# Mutational analysis of a minibinder against gas vesicle protein K

The target is gas vesicle protein K from candidate-phyla bacteria.

Target sequence: MRELEALRTELERRVAAETPRWNADPEDVQRSVAKLVLTLVDFLRKLFEKQAIRRMEAGTLTPKETEALGLALMRLEETIRDLARRFDLAPEDLKLDLGPLGRLS

Starting binder sequence: SPAEEYAEIAEALRALAESFVALIRESGRPRSGESGREYALELIRAFFEELLRYFGSDPELREIILEIYDIFISAIQQ

The two are predicted to dock like this:
Amino acid sequence: MRELEALRTELERRVAAETPRWNADPEDVQRSVAKLVLTLVDFLRKLFEKQAIRRMEAGTLTPKETEALGLALMRLEETIRDLARRFDLAPEDLKLDLGPLGRLS
Amino acid sequence: SPAEEYAEIAEALRALAESFVALIRESGRPRSGESGREYALELIRAFFEELLRYFGSDPELREIILEIYDIFISAIQQ
Repeated sequence: MRELEALRTELERRVAAETPRWNADPEDVQRSVAKLVLTLVDFLRKLFEKQAIRRMEAGTLTPKETEALGLALMRLEETIRDLARRFDLAPEDLKLDLGPLGRLS
Repeated sequence: SPAEEYAEIAEALRALAESFVALIRESGRPRSGESGREYALELIRAFFEELLRYFGSDPELREIILEIYDIFISAIQQ
């Protein structure tokens, strides 16, 4: 419940920061939407990475599974950066601060 | 296995992100008379439709996706 409220507050803030640009130019809308979408995708990547680390620490992954998962997460991160660059977005533009992401239970 | 499942989810999310960015670029512009806000809503709806197409068969993921979608739509319509 508190995690969802923190996510709602932060996403609302991010959307409000973008809406002034939506009346000027279609490319500004495209960039804003890409920014919001890539921010969410990057957030999900970090959640998956955290869950993967939990599994590795619990010893439930083989070395081969760990390598395959790590490669997939690295490719996702690289793709997010590449897509962000197409819209002139810096890595800082995609950061989402929700406080302790480990409170999901 | 959970690790294989997470790797598949990560690859699907990567493919979805690439596909959506291509869709934005190919869509071009708002329709005649459409505001920028309406255009943004259209693009966001398209993204969440794709997200649900990839992950909507998993009930837990579907619930999370729909909650995030509601947040985006509500914030944009303010």

All structures and changes in binding are computational predictions, unconfirmed by measurement.

## Ile9Tyr

Binder Ile9, in helix 1, rests against target Phe48. All told, the Ile9Tyr variant is predicted to bind more strongly than the starting design, and it becomes the template, the best design so far on which subsequent variants are built. Tyrosine keeps the contact, while binder Tyr6 also reaches target Phe48 and binder Glu5 pairs with target Arg55. An aromatic cluster around Phe48 plausibly explains the gain.

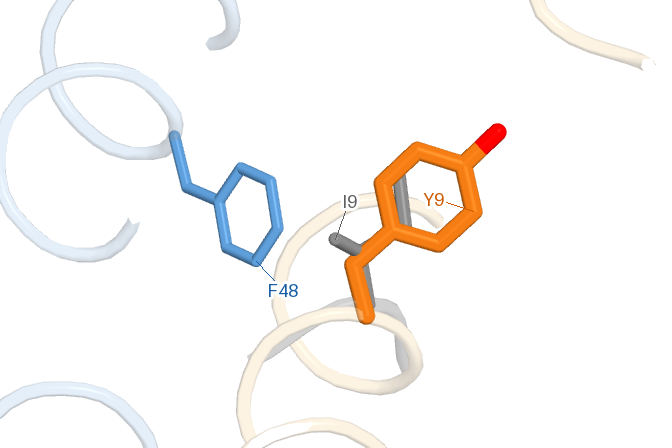
Ile9Tyr beside target Phe48, with the old side chain gray, the new one orange and target residues blue. The close-ups each come from a single predicted structure, whose polar contacts are dashed; only those that persist from model to model count as bonds in the text.

## Glu5Arg/Ala7Ile/Ile68Leu

Binder Glu5 forms a salt bridge with target Arg55, Ala7 touches target Leu69, and Ile68, in helix 3, meets target Leu7, Leu11, Leu40 and Phe43. Under these mutations, predicted binding is essentially unaffected, so the template stands. The salt bridge disappears and Leu68 releases target Leu11, while Ile7 adds target Ala68. These changes may offset one another or simply matter little.

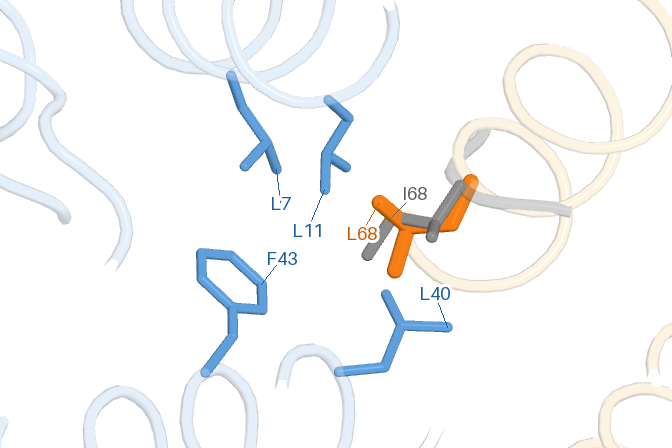
Ile68Leu among target Leu7, Leu11, Leu40 and Phe43.

## Ile76Val

Near the binder's C-terminus, Ile76 contacts target Val15 and Trp22. Given Ile76Val, the variant is expected to roughly equal the template. The shorter side chain retains only Trp22, suggesting that its reach to Val15 is dispensable.

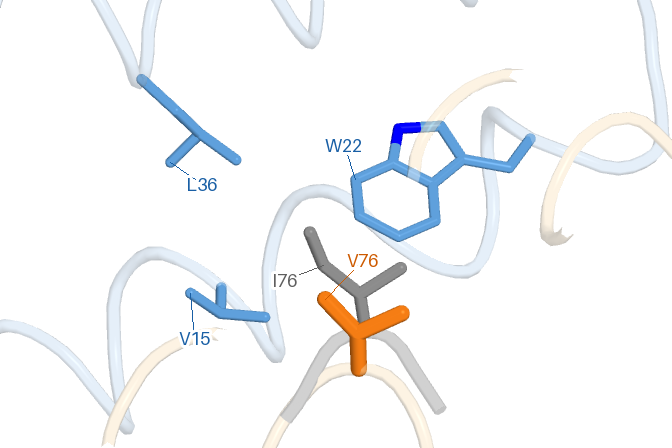
Ile76Val near target Val15, Trp22 and Leu36.

## Glu18Phe/Arg29Asp/Ile68Leu

Binder Glu18 lies against target Thr79, the loop residue Arg29 grazes target Gln30, and Ile68 occupies its hydrophobic patch. Carrying these mutations, the binder is about unchanged in predicted binding. Phe18 only brushes target Leu83 and Arg86, so its ring probably buries little surface. Asp29 meets target Pro26, and Leu68 keeps target Leu40 and Phe43.

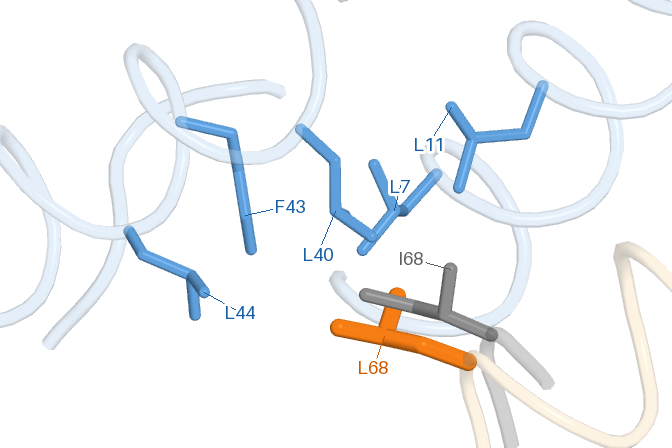
Ile68Leu with target Leu7, Leu11, Leu40, Phe43 and Leu44.

## Ala7Tyr

Binder Ala7 faces target Leu69. For the complex, Ala7Tyr is predicted to be an affinity-neutral change. The ring spreads over target Ala68, Leu69 and Ala72, so there is apparently room here but little reward for filling it.

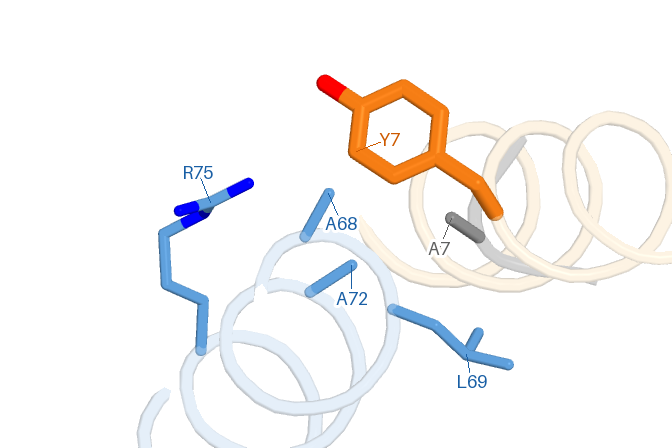
Ala7Tyr alongside target Ala68, Leu69, Ala72 and Arg75.

## Glu11Gln/Arg37Ile/Phe47Leu

Binder Glu11 pairs with target Arg75. In helix 2, Arg37 shares a backbone hydrogen bond with target Trp22, and Phe47 covers target Val37, Leu40 and Val41. Following these mutations, the binder should bind about as tightly as the template, according to the prediction. Gln11 gives up the salt bridge and Leu47 keeps only Val37, while Ile37 lies against target Trp22 and Asn23, perhaps compensating.

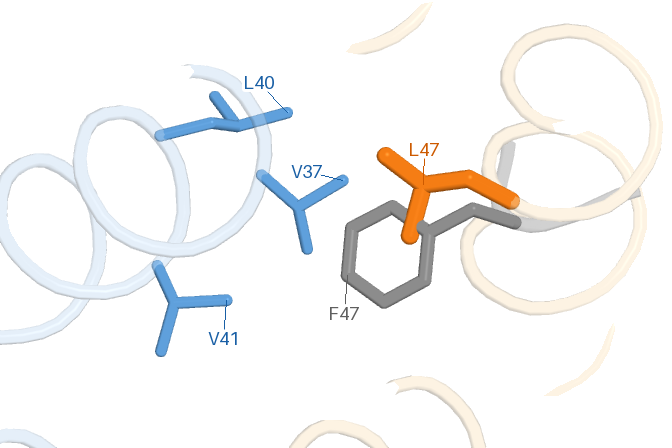
Phe47Leu facing target Val37, Leu40 and Val41.

## Tyr6Arg/Ala40Leu/Ile71Glu

Binder Tyr6 nestles among target Phe48, Gln51, Ala52 and Arg55, Ala40 adjoins target Trp22, and Ile71 contacts target Arg8 and Leu11. Overall, this variant is predicted to bind far more weakly and is discarded. It yields no reliable model of the complex. Charges at nonpolar contacts and crowding against Trp22 are both plausible causes, but they cannot be separated.

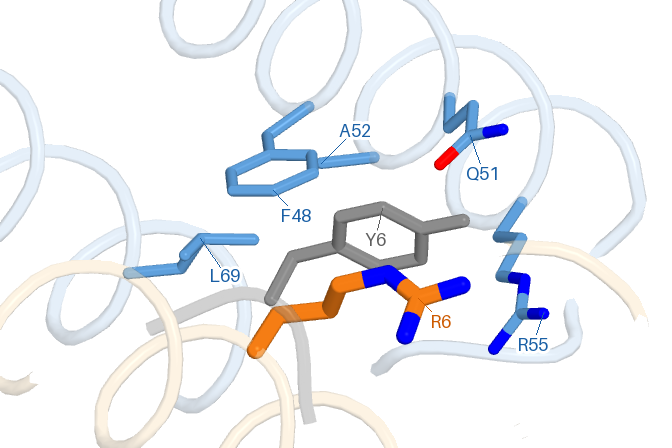
Tyr6Arg with target Phe48, Gln51, Ala52, Arg55 and Leu69.

## Arg29Asn/Phe47Lys/Ile71Tyr

Binder Arg29 skims target Gln30, Phe47 covers target Val37, Leu40 and Val41, and Ile71 meets target Arg8 and Leu11. With these mutations, the modelled interaction is strongly disfavoured. Asn29 remains marginal, Tyr71 keeps only Leu11, and Lys47 makes no lasting contact. Since leucine was tolerated at position 47, placing a charge against this hydrophobic patch is a likely contributor.

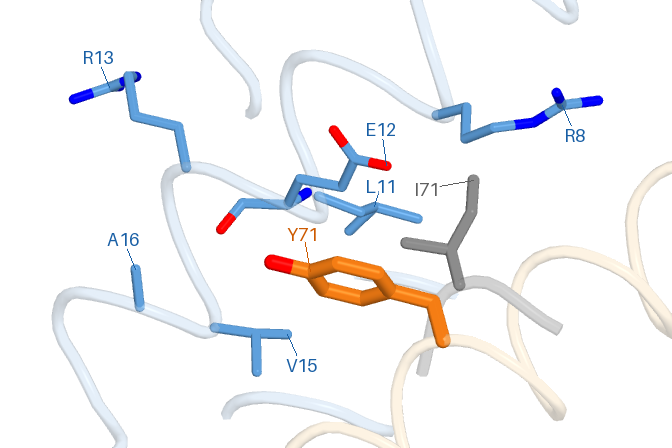
Ile71Tyr near target Arg8, Leu11, Glu12 and Val15.

## Leu13Val/Gly36Ser/Glu67Gln

Binder Leu13 sits among target Val41, Leu44, Phe48 and Leu76, Gly36 lightly touches target Trp22 and Val29, and Glu67 pairs with target Arg8. This variant is expected to fall short of the template in binding. Ser36 gains a hydrogen bond to the Trp22 backbone, but Val13 no longer reaches Leu76 and Gln67 trades the salt bridge for contact with target Leu4. Either loss could outweigh the gain.

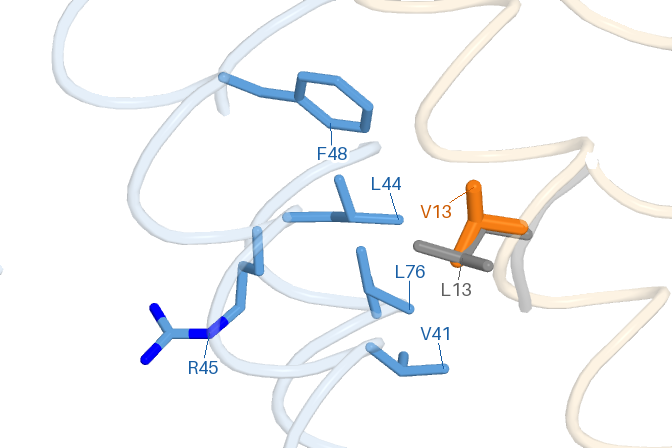
Leu13Val among target Val41, Leu44, Phe48 and Leu76.

## Pro2Arg/Phe55Asp/Glu67Gln

Binder Pro2 rests on target Arg55 and Met56, Phe55 on target Phe48, and Glu67 pairs with target Arg8. Bearing these mutations, the binder is impaired in predicted binding. Arg2 brings a like charge close to Arg55, while Asp55 and Gln67 both disengage from the target. Repulsion, lost aromatic packing and the missing salt bridge may each contribute.

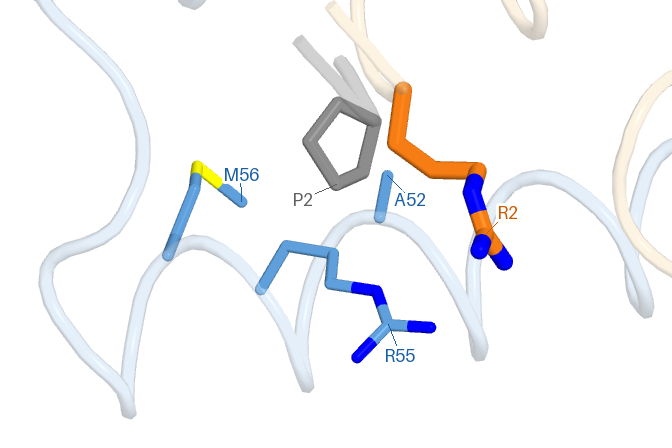
Pro2Arg beside target Ala52, Arg55 and Met56.

## Ala17Pro/Gly36Tyr/Phe55Ile

Binder Ala17 contacts target Val41, Gly36 sits just within reach of target Trp22 and Val29, and Phe55 meets target Phe48. For the complex, this combination is predicted to reduce affinity sharply. Tyr36 gains contacts from target Trp22 to Val29, but Ile55 loses Phe48 and Pro17 only grazes target Val41 and Leu83. Proline lacks the amide hydrogen needed in mid-helix and may distort helix 1.

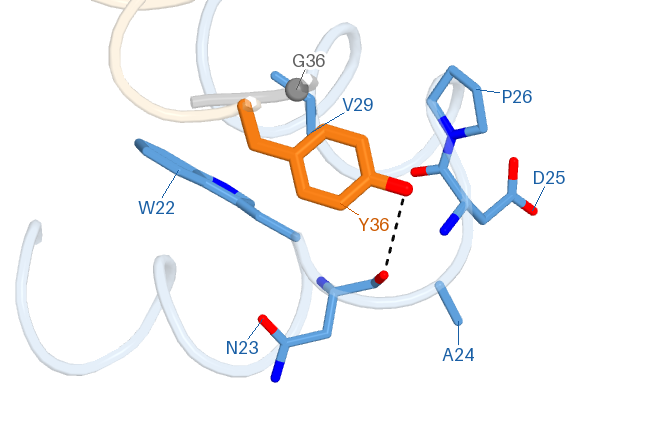
Gly36Tyr near target Trp22, Asn23, Pro26 and Val29.

## Ala17Val/Leu43Tyr/Leu51Tyr

Binder Ala17, Leu43 and Leu51 contact target Val41, Val33 and Leu44, respectively. After these mutations, the binder is expected to bind less tightly. Val17 adds target Leu83, but both tyrosines make only glancing contact. Their larger, hydroxyl-bearing rings probably fit this aliphatic surface poorly.

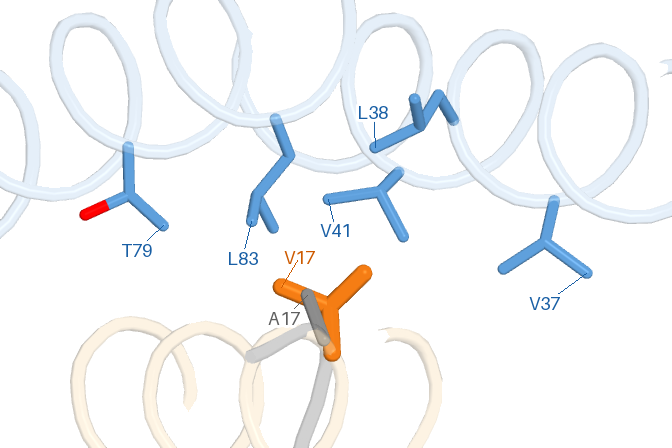
Ala17Val with target Val37, Leu38, Val41, Thr79 and Leu83.

## Ser27Asn

At the end of helix 1, binder Ser27 brushes target Gln30. On balance, Ser27Asn is predicted to bind no differently. Asparagine has no persistent target contact, consistent with a peripheral position.

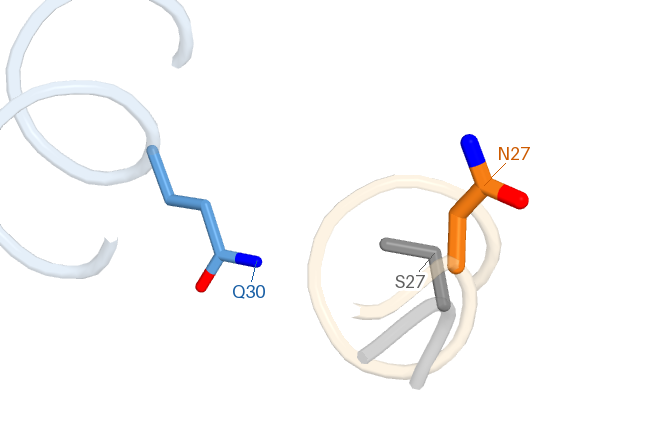
Ser27Asn beside target Gln30.

## Ala7Arg/Glu11Arg/Ile24Val

Binder Ala7 touches target Leu69, and Glu11 pairs with target Arg75. Ile24 contacts target Gln30, Ala34 and Phe87, with its backbone hydrogen-bonded to Gln30. Under these mutations, the computed interaction is largely unaffected. Arg7 lies along target Ala68 and Leu69, Val24 loses only Ala34, and Arg11 disengages. The Arg75 salt bridge again appears dispensable.

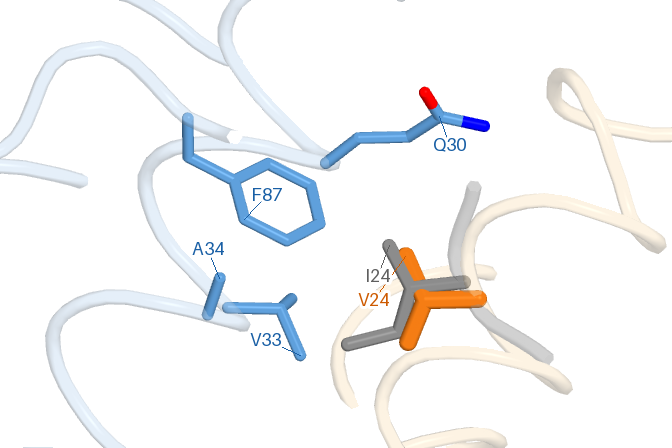
Ile24Val among target Gln30, Val33, Ala34 and Phe87.

## Ile71Val

Binder Ile71 leans on target Arg8 and Leu11. Given Ile71Val, predicted binding roughly matches that of the template. Valine keeps both partners and adds target Glu12, so a smaller branched side chain seems sufficient.

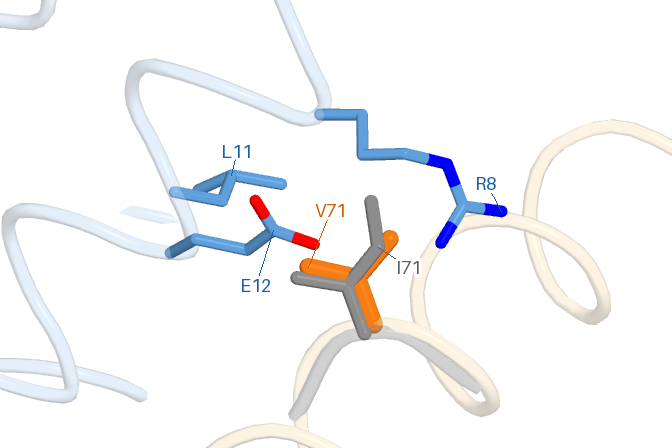
Ile71Val against target Arg8, Leu11 and Glu12.

## Pro2Val

Binder Pro2 contacts target Arg55 and Met56. Carrying Pro2Val, the binder is essentially unchanged in modelled binding. Valine preserves both contacts, suggesting that a compact nonpolar residue serves as well as the proline ring.

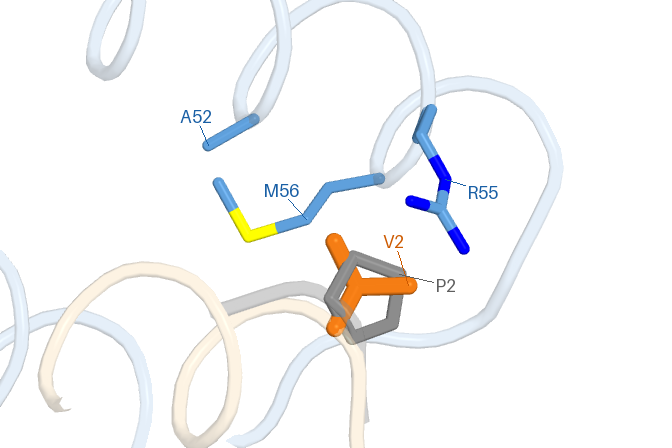
Pro2Val near target Ala52, Arg55 and Met56.

## Ala3Leu/Arg25Pro/Leu51Phe

Binder Ala3 touches target Met56 and Glu65, and Leu51 meets target Leu44. Arg25 lies on target Phe87 and hydrogen-bonds to the backbone of target Arg86. For the complex, these mutations are predicted to be affinity-neutral. Pro25 loses its contacts and Phe51 only skims target Leu40 and Leu44, but Leu3 engages target Leu61, Glu65 and Leu69, possibly restoring the balance.

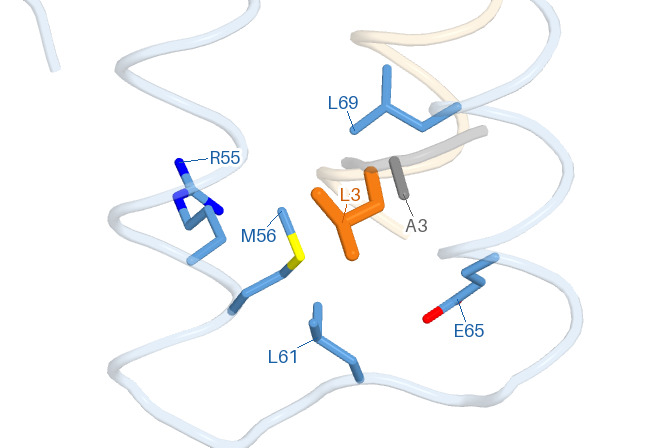
Ala3Leu with target Arg55, Met56, Leu61, Glu65 and Leu69.

## Glu5Arg/Tyr54Glu/Ile68Leu

Binder Glu5 pairs with target Arg55, Tyr54 has no stable target partner, and Ile68 meets target Leu7, Leu11, Leu40 and Phe43. Following these mutations, the binder is predicted to bind more tightly, and it becomes the new template. Neither Arg5 nor Glu54 holds a target contact, while Leu68 exchanges Leu7 and Leu11 for target Leu4. Glu5Arg and Ile68Leu were neutral alongside Ala7Ile, which hints at a role for Tyr54Glu, but no variant isolates it and the contacts do not explain the gain.

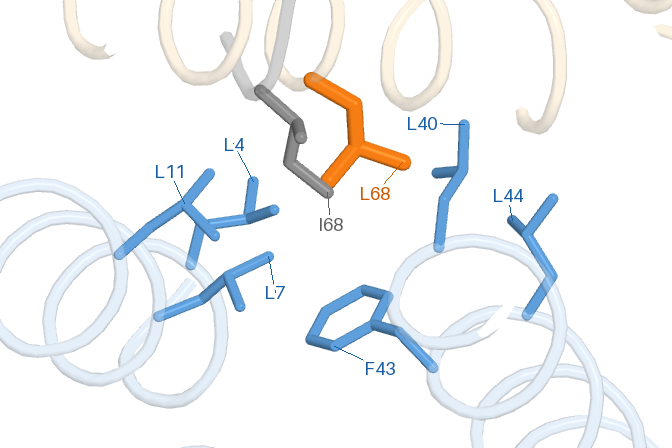
Ile68Leu among target Leu4, Leu7, Leu11, Leu40 and Phe43.

## Arg14Leu/Phe20Leu/Leu68Val

Binder Arg14 runs along target Arg75, Leu76 and Thr79, Phe20 meets target Val37, and Leu68 contacts target Leu4, Leu40 and Phe43. All told, this variant is predicted to bind far more weakly, so the template is retained. Leu14 and Leu20 keep the same partners, while Val68 trades Leu4 and Phe43 for target Leu11. Smaller side chains may fill the interface less completely, although the contacts hardly account for so large a drop.

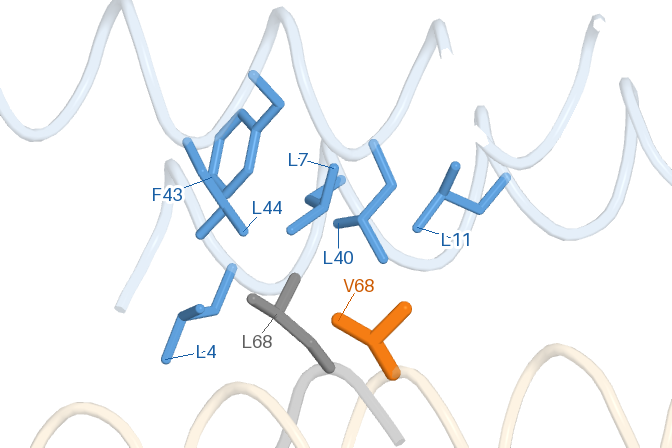
Leu68Val with target Leu4, Leu11, Leu40 and Phe43.

## The resulting design

The best design carries Glu5Arg/Ile9Tyr/Tyr54Glu/Ile68Leu. It is predicted to bind far more strongly than the starting binder, through a confidently modelled interface.

Final binder sequence: SPAERYAEYAEALRALAESFVALIRESGRPRSGESGREYALELIRAFFEELLREFGSDPELREIILELYDIFISAIQQ

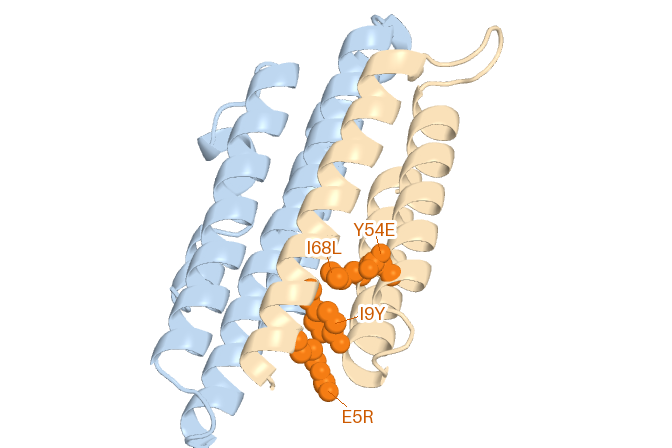
The final complex, with the target pale blue, the binder pale orange and side chains that differ from the start as orange spheres.

## What the predictions favour

The predictions favour a broad, mostly hydrophobic interface. Target Phe48 is best served by aromatic residues at binder positions 6, 9 and 55, with the clearest evidence for Tyr9. Along the target helix running from Val33 to Leu44, the favoured design places Leu13, Ala17, Phe20, Leu43, Phe47 and Leu51. In binder helix 3, position 68 suits leucine or isoleucine, and positions 71 and 76 accept isoleucine or valine.

The margins are more permissive. Binder position 7 accepts varied side chains without predicted benefit, and the salt bridges from binder Glu5 and Glu11 appear expendable. Both variants carrying Glu67Gln fare worse, so glutamate is the safer choice there.

Changes to avoid are charges at binder positions 6, 47, 55 and 71, arginine at position 2 beside target Arg55, proline in the middle of helix 1, tyrosines at 43 and 51, and smaller side chains at 13, 14, 20 and 68. These cautions come from combined mutations, so the individual contribution of each remains an inference.